The binder covers a patch of the FMN reductase (NADH) RutF from Ancylobacter novellus where a histidine-bearing helix lies alongside a stretch of β-strand and a loop. This surface offers both side chains to rest against and backbone groups available for hydrogen bonding. The binder is a nanobody of 117 residues, numbered sequentially along its chain and not by an antibody convention. All structures and binding effects described here are computed, not measured, and may be mistaken.

The target sequence is: MARSAPLDETNSGAAKAPAISREQYRDAMARLGAAVTIVTTDGPGGRAGFTASAVCSVTDSPPTLLVCLNKSSSAAHAVHANGVVCVNTLAAGHEALSNLFGGRTPPEERFAAGQWHTSATGAPILVGAVVAFDCRIVKTVEVGTHDVLFCEVVGLAEGGGREGLIYFSRRYHAVAGTPEG

The starting nanobody sequence is: QLQLVESGGGLVQAGGSLRLSCTASGSIFNAGWFRQGPGKEREFVAYINDDTGSTYYADSVKGRFTISRDNAKNTLYLQMNSLKSEDTAVYYCAAAPNKDYSRLEVWGKGTRVTVSS

Here is the predicted structure of the unmutated complex.
Amino acid sequence: MARSAPLDETNSGAAKAPAISREQYRDAMARLGAAVTIVTTDGPGGRAGFTASAVCSVTDSPPTLLVCLNKSSSAAHAVHANGVVCVNTLAAGHEALSNLFGGRTPPEERFAAGQWHTSATGAPILVGAVVAFDCRIVKTVEVGTHDVLFCEVVGLAEGGGREGLIYFSRRYHAVAGTPEG
Amino acid sequence: QLQLVESGGGLVQAGGSLRLSCTASGSIFNAGWFRQGPGKEREFVAYINDDTGSTYYADSVKGRFTISRDNAKNTLYLQMNSLKSEDTAVYYCAAAPNKDYSRLEVWGKGTRVTVSS
């Protein structure tokens, strides 16, 4: 049974009991269903990538999305130094690849488990993704342990994946798409 | 066109300290230090983000090296403490060409650091 802490929107300056524990927050967020992506980069900081579900459209003028990056991630310095990312939207069948990029596997081993090409930015694009967003990082905002990366989309690639991969309640779920015509 | 010139390299004993400087012809935004040891590929050393001020370090230098910048002097620094022989390399400064770019596309010519016993 899920529990929530009260919101304290009006109280400032007084010490309070912890509102929401890390465990409570993580448990609740596990039930926020989200598309699974692998965010990749390459350039002066080297080739790197990480699994992410904290991706959101910001605006279409210009086409912009955001990605949340843990500052302690082994990929963080590469993402920042390279200034580019590709957001690879995963398809059904990419569960093992998602786990590799979400774990502690060395970069060479992670990338060897998939097939990749490049476009304008040089960031690796996953063959077989549902869609890939080739991006230039245009702004960074720090929030606690994470950087929010605002990424202008400079290219799109459709990798042929037809079933989307969703993470919900700590499990992967395949979601059927509409067949192309 | 932003130009970068490193200085402060030289010969230093193991355990010693050295501060590298990178003087830019204009404002420095996103910037970092890289190095290339003998017979090795260029590797990341340190990075500073303009928007957030956050710093990042290669594991091999964490706790020993500190990146900083002085915006008034258009200068990026790398303070290197507790130097080891494996820190011997040519050190390169790199920066984004302007505030609208995140990618480190502009490079200096490098400054040599030799760490001896």

In the starting model, the nanobody's framework aromatics F44, Y47 and Y56 lie against the target helix around H77, H80 and A81, while its F34 and W107 meet target P44. From the second complementarity-determining region (CDR2), D51 and T52 reach the target strand near T140. From CDR3, S102, R103 and L104 each form hydrogen bonds to the target backbone. This design is the initial running best, and every substitution is made in the nanobody.

Next to the running best, the D51L variant is predicted to bind the target far worse. The original aspartate rests on target T140 and hydrogen-bonds to its backbone. Leucine is similar in size but has no side-chain group that could form this bond, a plausible reason why the model no longer places the nanobody with confidence.

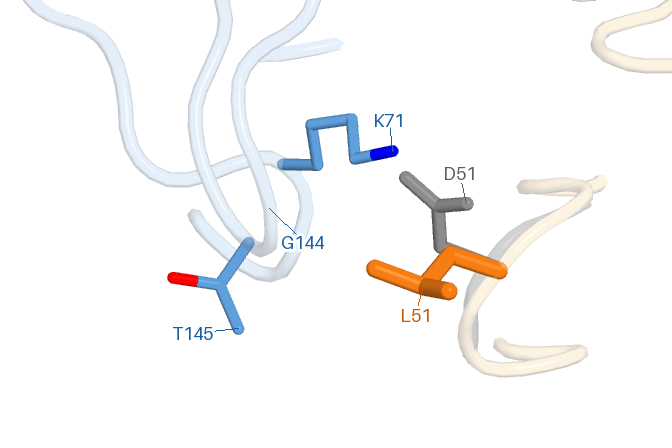
D51L is shown near target K71, G144 and T145, with the old binder laid onto the new pose, the old side chain in gray, the new one in orange and target residues in blue. Here and below, any dashes link polar atoms that lie close in one sampled model; the text goes by what most predictions agree on, which may be fewer bonds.

With T52K, the modelled binder appears to hold the target far less tightly. Threonine at this CDR2 position lies against target T140, V141 and E142. Although a lysine might in principle pair with that glutamate, no reliable binding geometry emerges, which suggests that a long, charged chain fits poorly here.

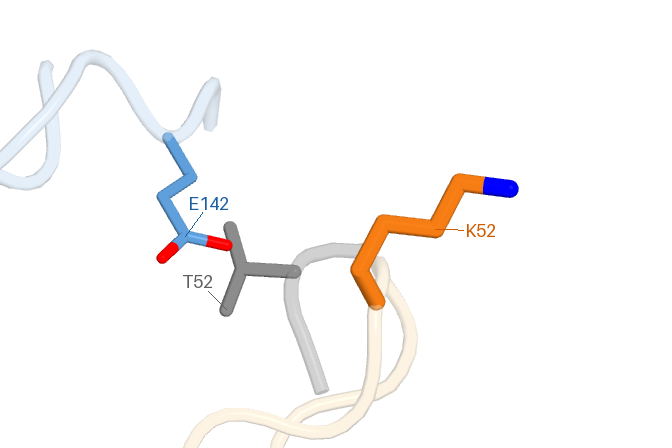
T52K is shown near target E142, with the old binder superimposed on the new pose.

The predicted interface for D51S is likely far worse than that of the running best. Serine can form hydrogen bonds, yet the variant finds no well-defined position on the target. Polarity alone seems insufficient, perhaps because the shorter side chain cannot reach the backbone of target T140.

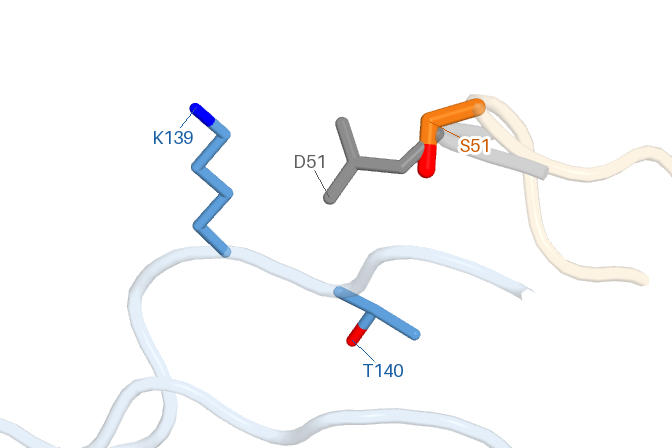
D51S is shown beside target K139 and T140.

With D51E, the computed affinity of the binder for the target falls. Glutamate keeps the negative charge but carries it one methylene further out, and the docking again becomes uncertain. The bond to target T140 may therefore depend on exactly where the carboxylate sits. The starting design remains the running best.

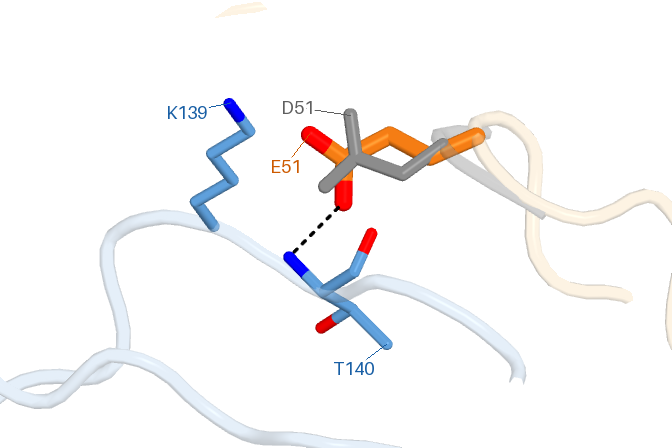
D51E is shown beside target K139 and T140.

For A96S, the predicted effect on binding is slightly favorable. Neither alanine nor serine at this early CDR3 position maintains contact with the target. Elsewhere, nanobody Y101 comes to rest on target R136, while nanobody Y56 loses touch with target K71. A small adjustment of the loop is possible, but the contacts do not directly explain the gain. A96S is carried forward.

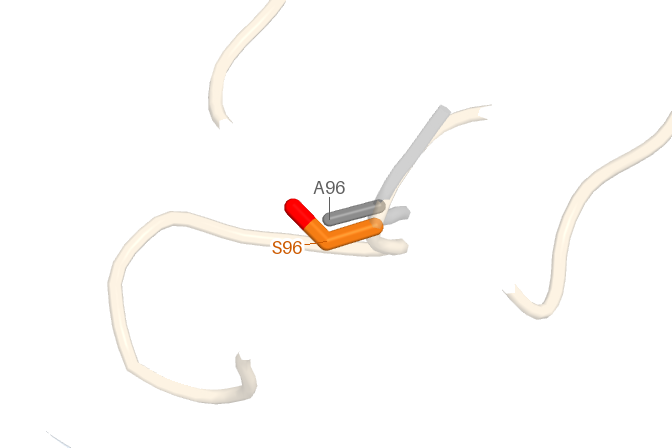
A96S is shown, with no target residue close enough to be drawn.

The S54Y substitution is expected to hurt binding severely. This CDR2 serine only grazes target K71 and E142, and with tyrosine the model cannot settle on a complex. A lightly engaged position does not necessarily have room to spare, and the ring may crowd the interface or disturb the loop.

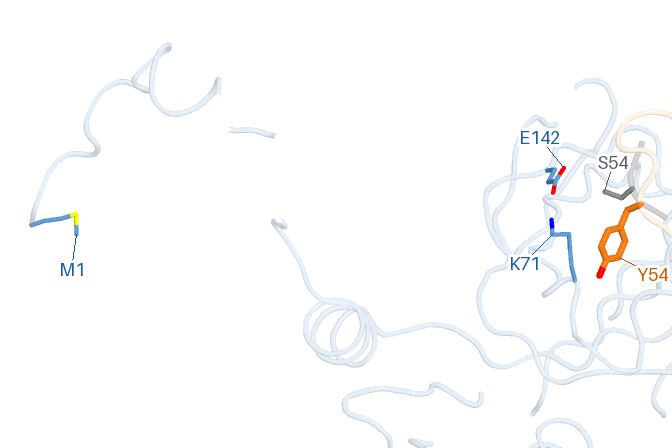
S54Y is shown with target M1, K71 and E142.

Compared with the running best, which now contains A96S, the D51E variant is predicted to bind far worse. Aspartate still bonds to the backbone of target T140 in this background, and lengthening it again leaves the binding mode unresolved. The change in CDR3 does not seem to relax the constraint on CDR2.

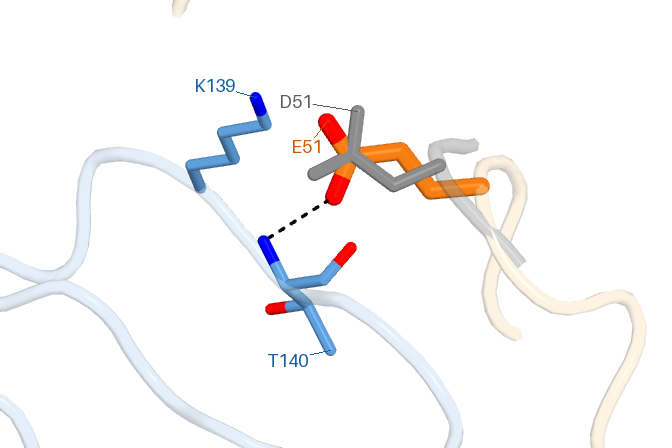
D51E is shown next to target K139 and T140.

With T52H, the binder appears in the prediction to bind much less tightly. The threonine's fit against target T140, V141 and E142 gives way to an uncertain placement of the whole nanobody. In the present arrangement, an imidazole ring may be too bulky to lie along the strand.

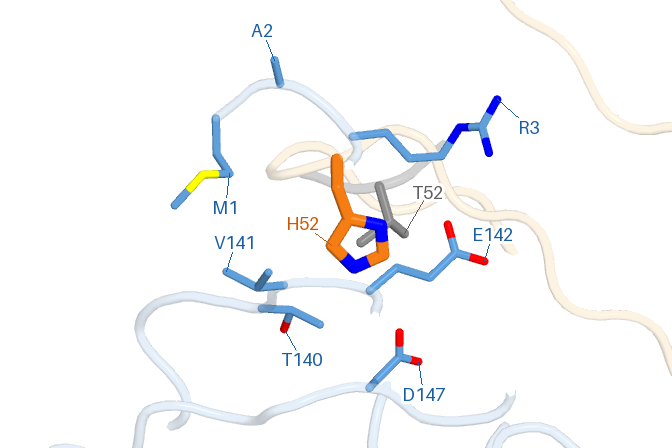
T52H is shown with target residues including T140, V141, E142 and D147.

The modelled interface for T52R is likely much poorer than that of the running best. No dependable arrangement replaces the threonine's contacts with the target strand. Arginine thus behaves like lysine, reinforcing the inference that the nearby target E142 is not enough to make a long cation useful at this position.

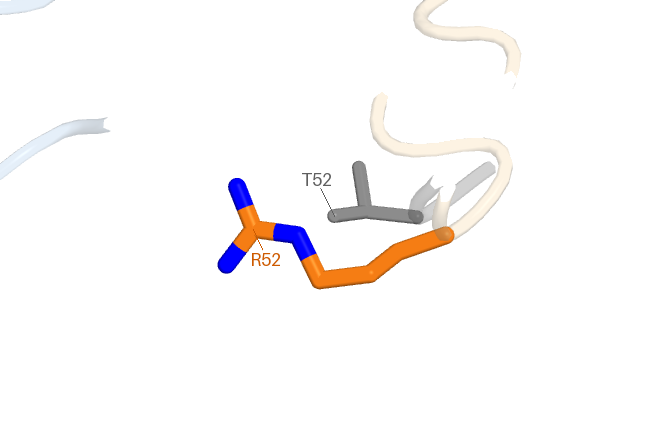
T52R is shown with the old binder laid onto the new pose and no target residue near enough to be drawn.

With R103F, the predicted affinity for the target falls sharply. The CDR3 arginine hydrogen-bonds to the backbone of target D42 and N82 and also leans on the latter. Phenylalanine removes the side-chain donors and introduces a rigid ring, either of which could account for the lack of a convincing complex.

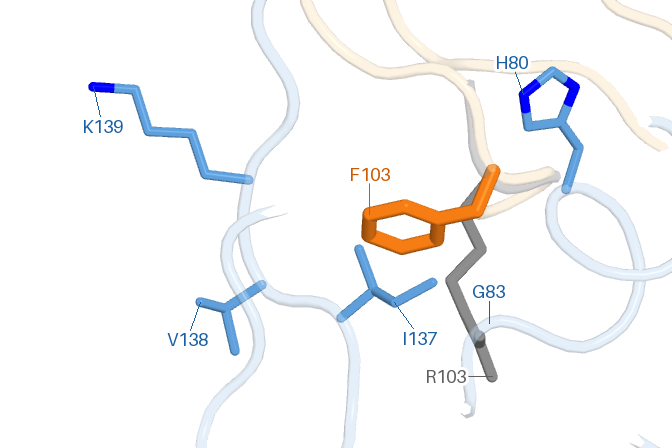
R103F is shown near target H80, G83, I137, V138 and K139, with the old binder superimposed on the new pose.

For S102I, the computed verdict on binding is strongly unfavorable. This CDR3 serine sits against target I137 and hydrogen-bonds to its backbone. Isoleucine might seem a natural partner for another isoleucine, but it gives up the hydroxyl and adds branched bulk close to the strand, which may be why the nanobody's position becomes indeterminate.

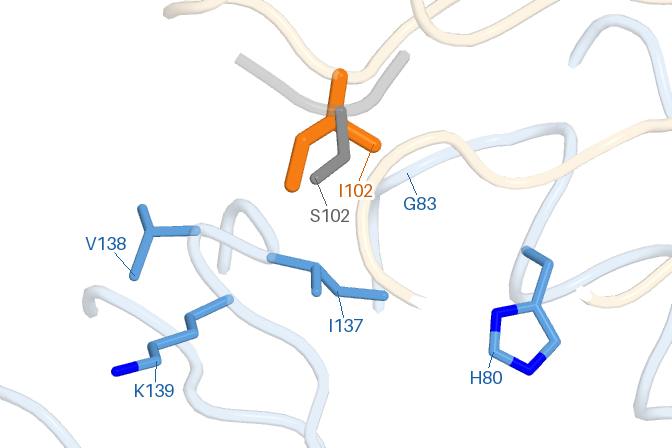
S102I is shown with target H80, G83, I137, V138 and K139.

The D50W substitution is predicted to hurt binding greatly. D50 has no persistent contact with the target, so no lost interaction explains why the variant fails to dock reliably. The aspartate may instead help shape the CDR2 turn that presents D51 and T52, a role that a large indole would fill poorly.

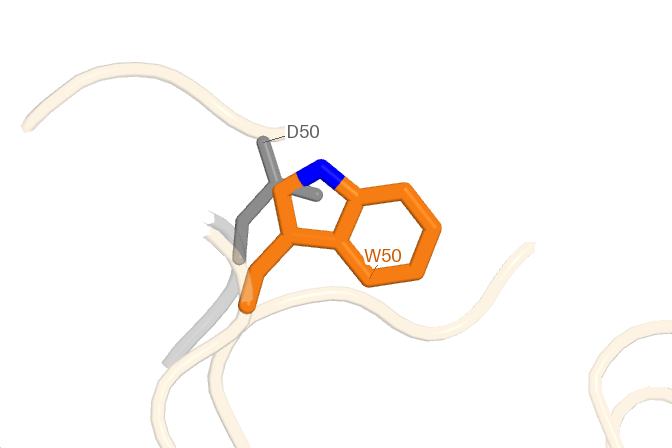
D50W is shown, with no target residue within drawing distance.

Next to the running best, the R103I variant is predicted to bind slightly worse. The arginine's bonds to the backbone of target D42 and N82 disappear, but isoleucine settles against target G83 and V84. Nanobody F34 and F44 also gain contact with target A81, and nanobody Y47 bonds to the backbone of target H80. These gains seem to offset most of the loss, suggesting that the ring's shape contributes to the larger penalty of R103F. The substitution is not retained.

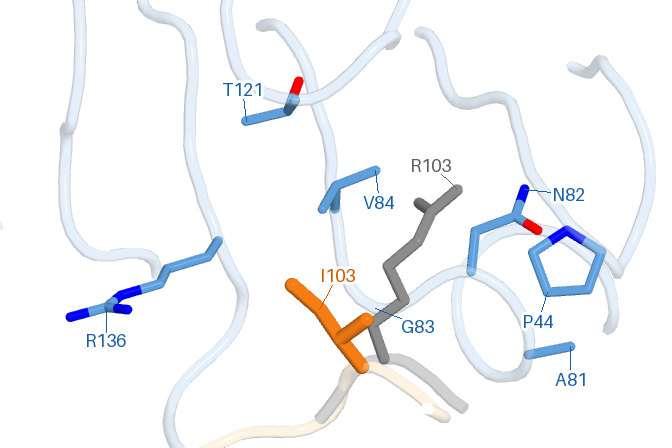
R103I is shown with target residues including A81, N82, G83 and V84.

With S102A, the modelled binder appears to bind far less tightly. Alanine adds no bulk and simply removes the hydroxyl, yet the complex is no longer well defined. Together with S102I, this points to the hydrogen bond to the backbone of target I137 as the serine's main contribution in this arrangement.

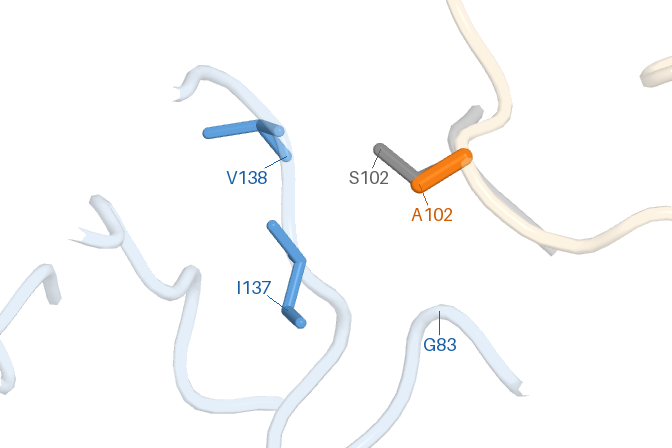
S102A is shown beside target G83, I137 and V138.

The predicted interface for L104Y is likely better than that of the running best. Leucine at this CDR3 position rests on target A81, whereas tyrosine lies against target P44 and hydrogen-bonds to the A81 backbone. Aromatic rings pair well with proline, and tyrosine's mixed character plausibly suits a site that also exposes backbone. The nanobody shifts as well: its F44 meets target A81, its N49 bonds to target T140, and its D51 touches target K139. In exchange, its T52, Y56 and Y101 lose contact with target V141, A76 and R136, respectively. The gain may owe something to this wider reseating, and L104Y joins A96S in the running best.

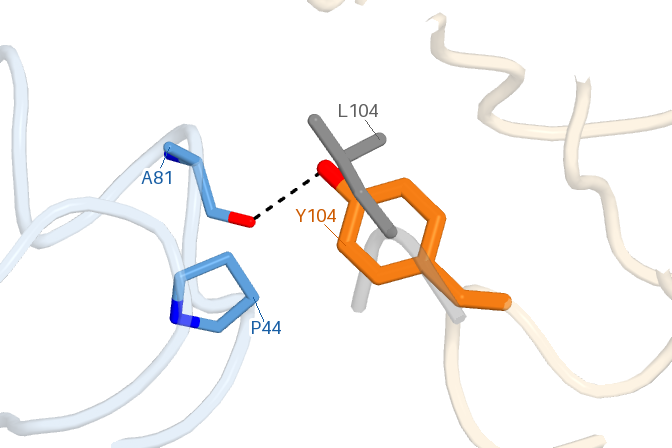
L104Y is shown with target P44 and A81.

With T52H on the A96S/L104Y background, the computed affinity falls. Threonine now touches only target T140, while histidine hydrogen-bonds to that residue and reaches target V141 and E142. Nanobody S54 gains a bond to target E142, and nanobody F44 and Y101 meet target G45 and R136, respectively. However, nanobody D51 no longer rests on target T140. The shifted pose seems able to accommodate the ring, but perhaps at the expense of the sensitive aspartate next to it. Added contacts do not guarantee a better prediction, and threonine stays.

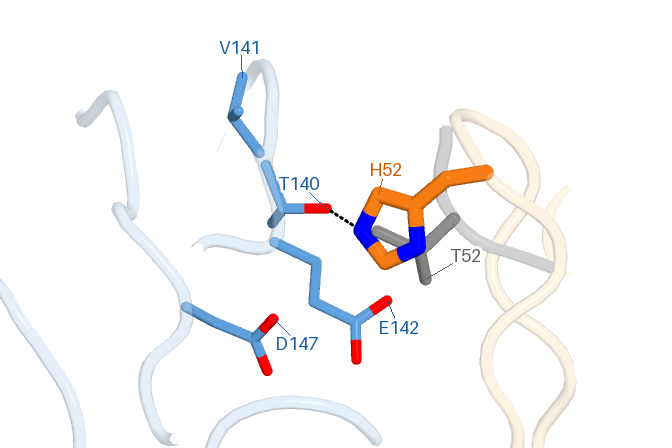
T52H is shown with target T140, V141, E142 and D147.

For D100R, the predicted verdict on binding is strongly favorable. The CDR3 aspartate merely brushes target R136, whereas arginine forms a salt bridge with target E152. Its greater reach and reversed charge probably turn a marginal position into a productive one, and may also relieve repulsion between the two acids. D100R is carried forward.

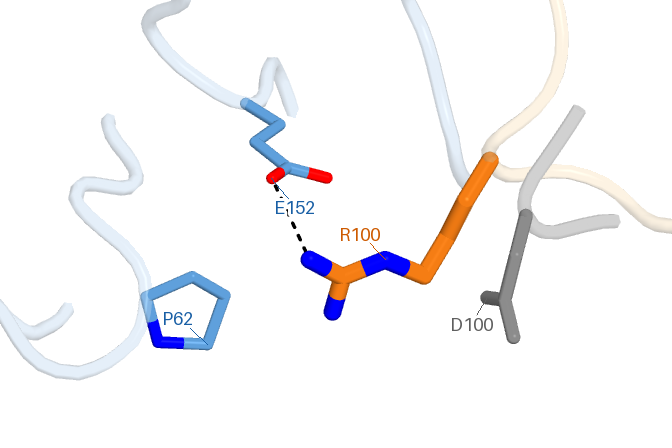
D100R is shown with target P62 and E152.

The D51S substitution, made in this new running best, is expected to hurt binding severely. Aspartate here lies against target K139 and T140 and keeps its bond to the T140 backbone, while serine yields no trustworthy placement. The salt bridge in CDR3 apparently cannot compensate for weakening this CDR2 anchor.

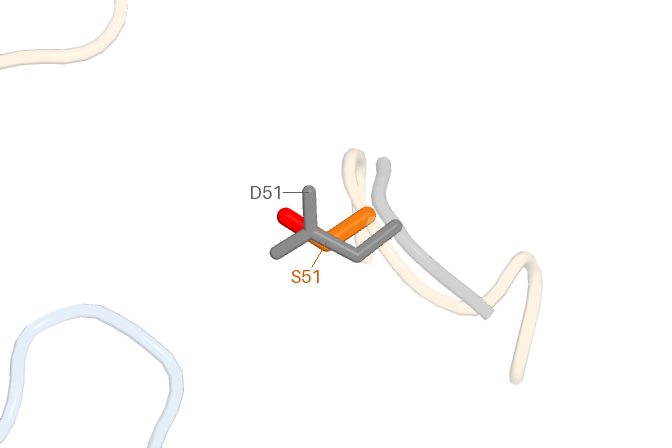
D51S is shown with the old binder laid onto the new pose and no target residue close enough to be drawn.

Set against the same running best, the D51E variant is predicted to bind far worse. Keeping a negative charge near target K139 does not preserve a defined complex. As in the earlier backgrounds, the likeliest reading is that aspartate has the particular length needed to engage the backbone of target T140.

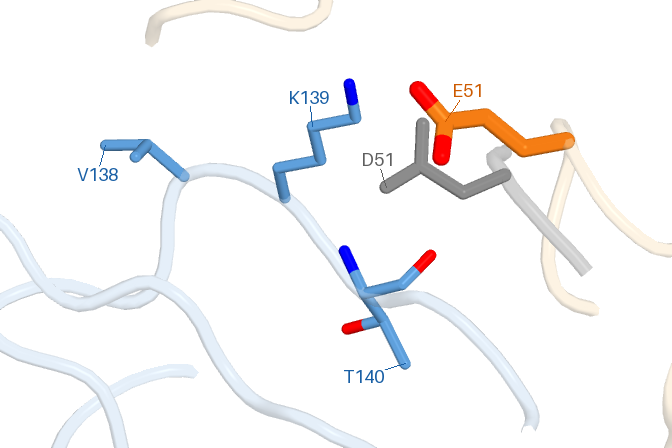
D51E is shown beside target V138, K139 and T140.

The best design overall is A96S/D100R/L104Y. It is predicted to bind far better than the starting nanobody, although its interface is modelled with only moderate confidence.

Its sequence is: QLQLVESGGGLVQAGGSLRLSCTASGSIFNAGWFRQGPGKEREFVAYINDDTGSTYYADSVKGRFTISRDNAKNTLYLQMNSLKSEDTAVYYCAASPNKRYSRYEVWGKGTRVTVSS

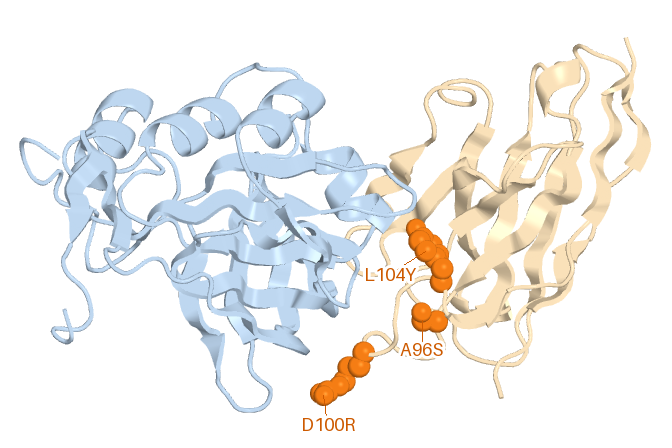
The whole final complex is shown with the target in pale blue, the binder in pale orange and the side chains of A96S/D100R/L104Y as orange spheres.

The predictions favor a binder that covers the target's helix and loop with aromatic residues and meets its strands with precisely placed polar ones. In the final model, nanobody F44, Y47 and Y56 cover the helix at target H77, H80 and A81, and nanobody F34 rests on target P44, although no variant tests these framework positions. The clearest gains come from tyrosine at nanobody position 104, which spans target P44 and the A81 backbone, and from arginine at position 100, which reaches target E152. Serine at position 96 adds a slight, apparently indirect benefit.

Along the strand, the predictions favor aspartate at nanobody position 51 and a compact threonine at 52, both against target T140, together with serine at 102, which in the final model bonds to target R136. At nanobody position 103, arginine, now bonded to the backbone of target H80, is narrowly preferred to isoleucine and strongly preferred to phenylalanine in the background tested. The changes to avoid in the nanobody are altering the length or charge of D51, removing the hydroxyl of S102, and placing bulky side chains at positions 50, 52 or 54 of CDR2.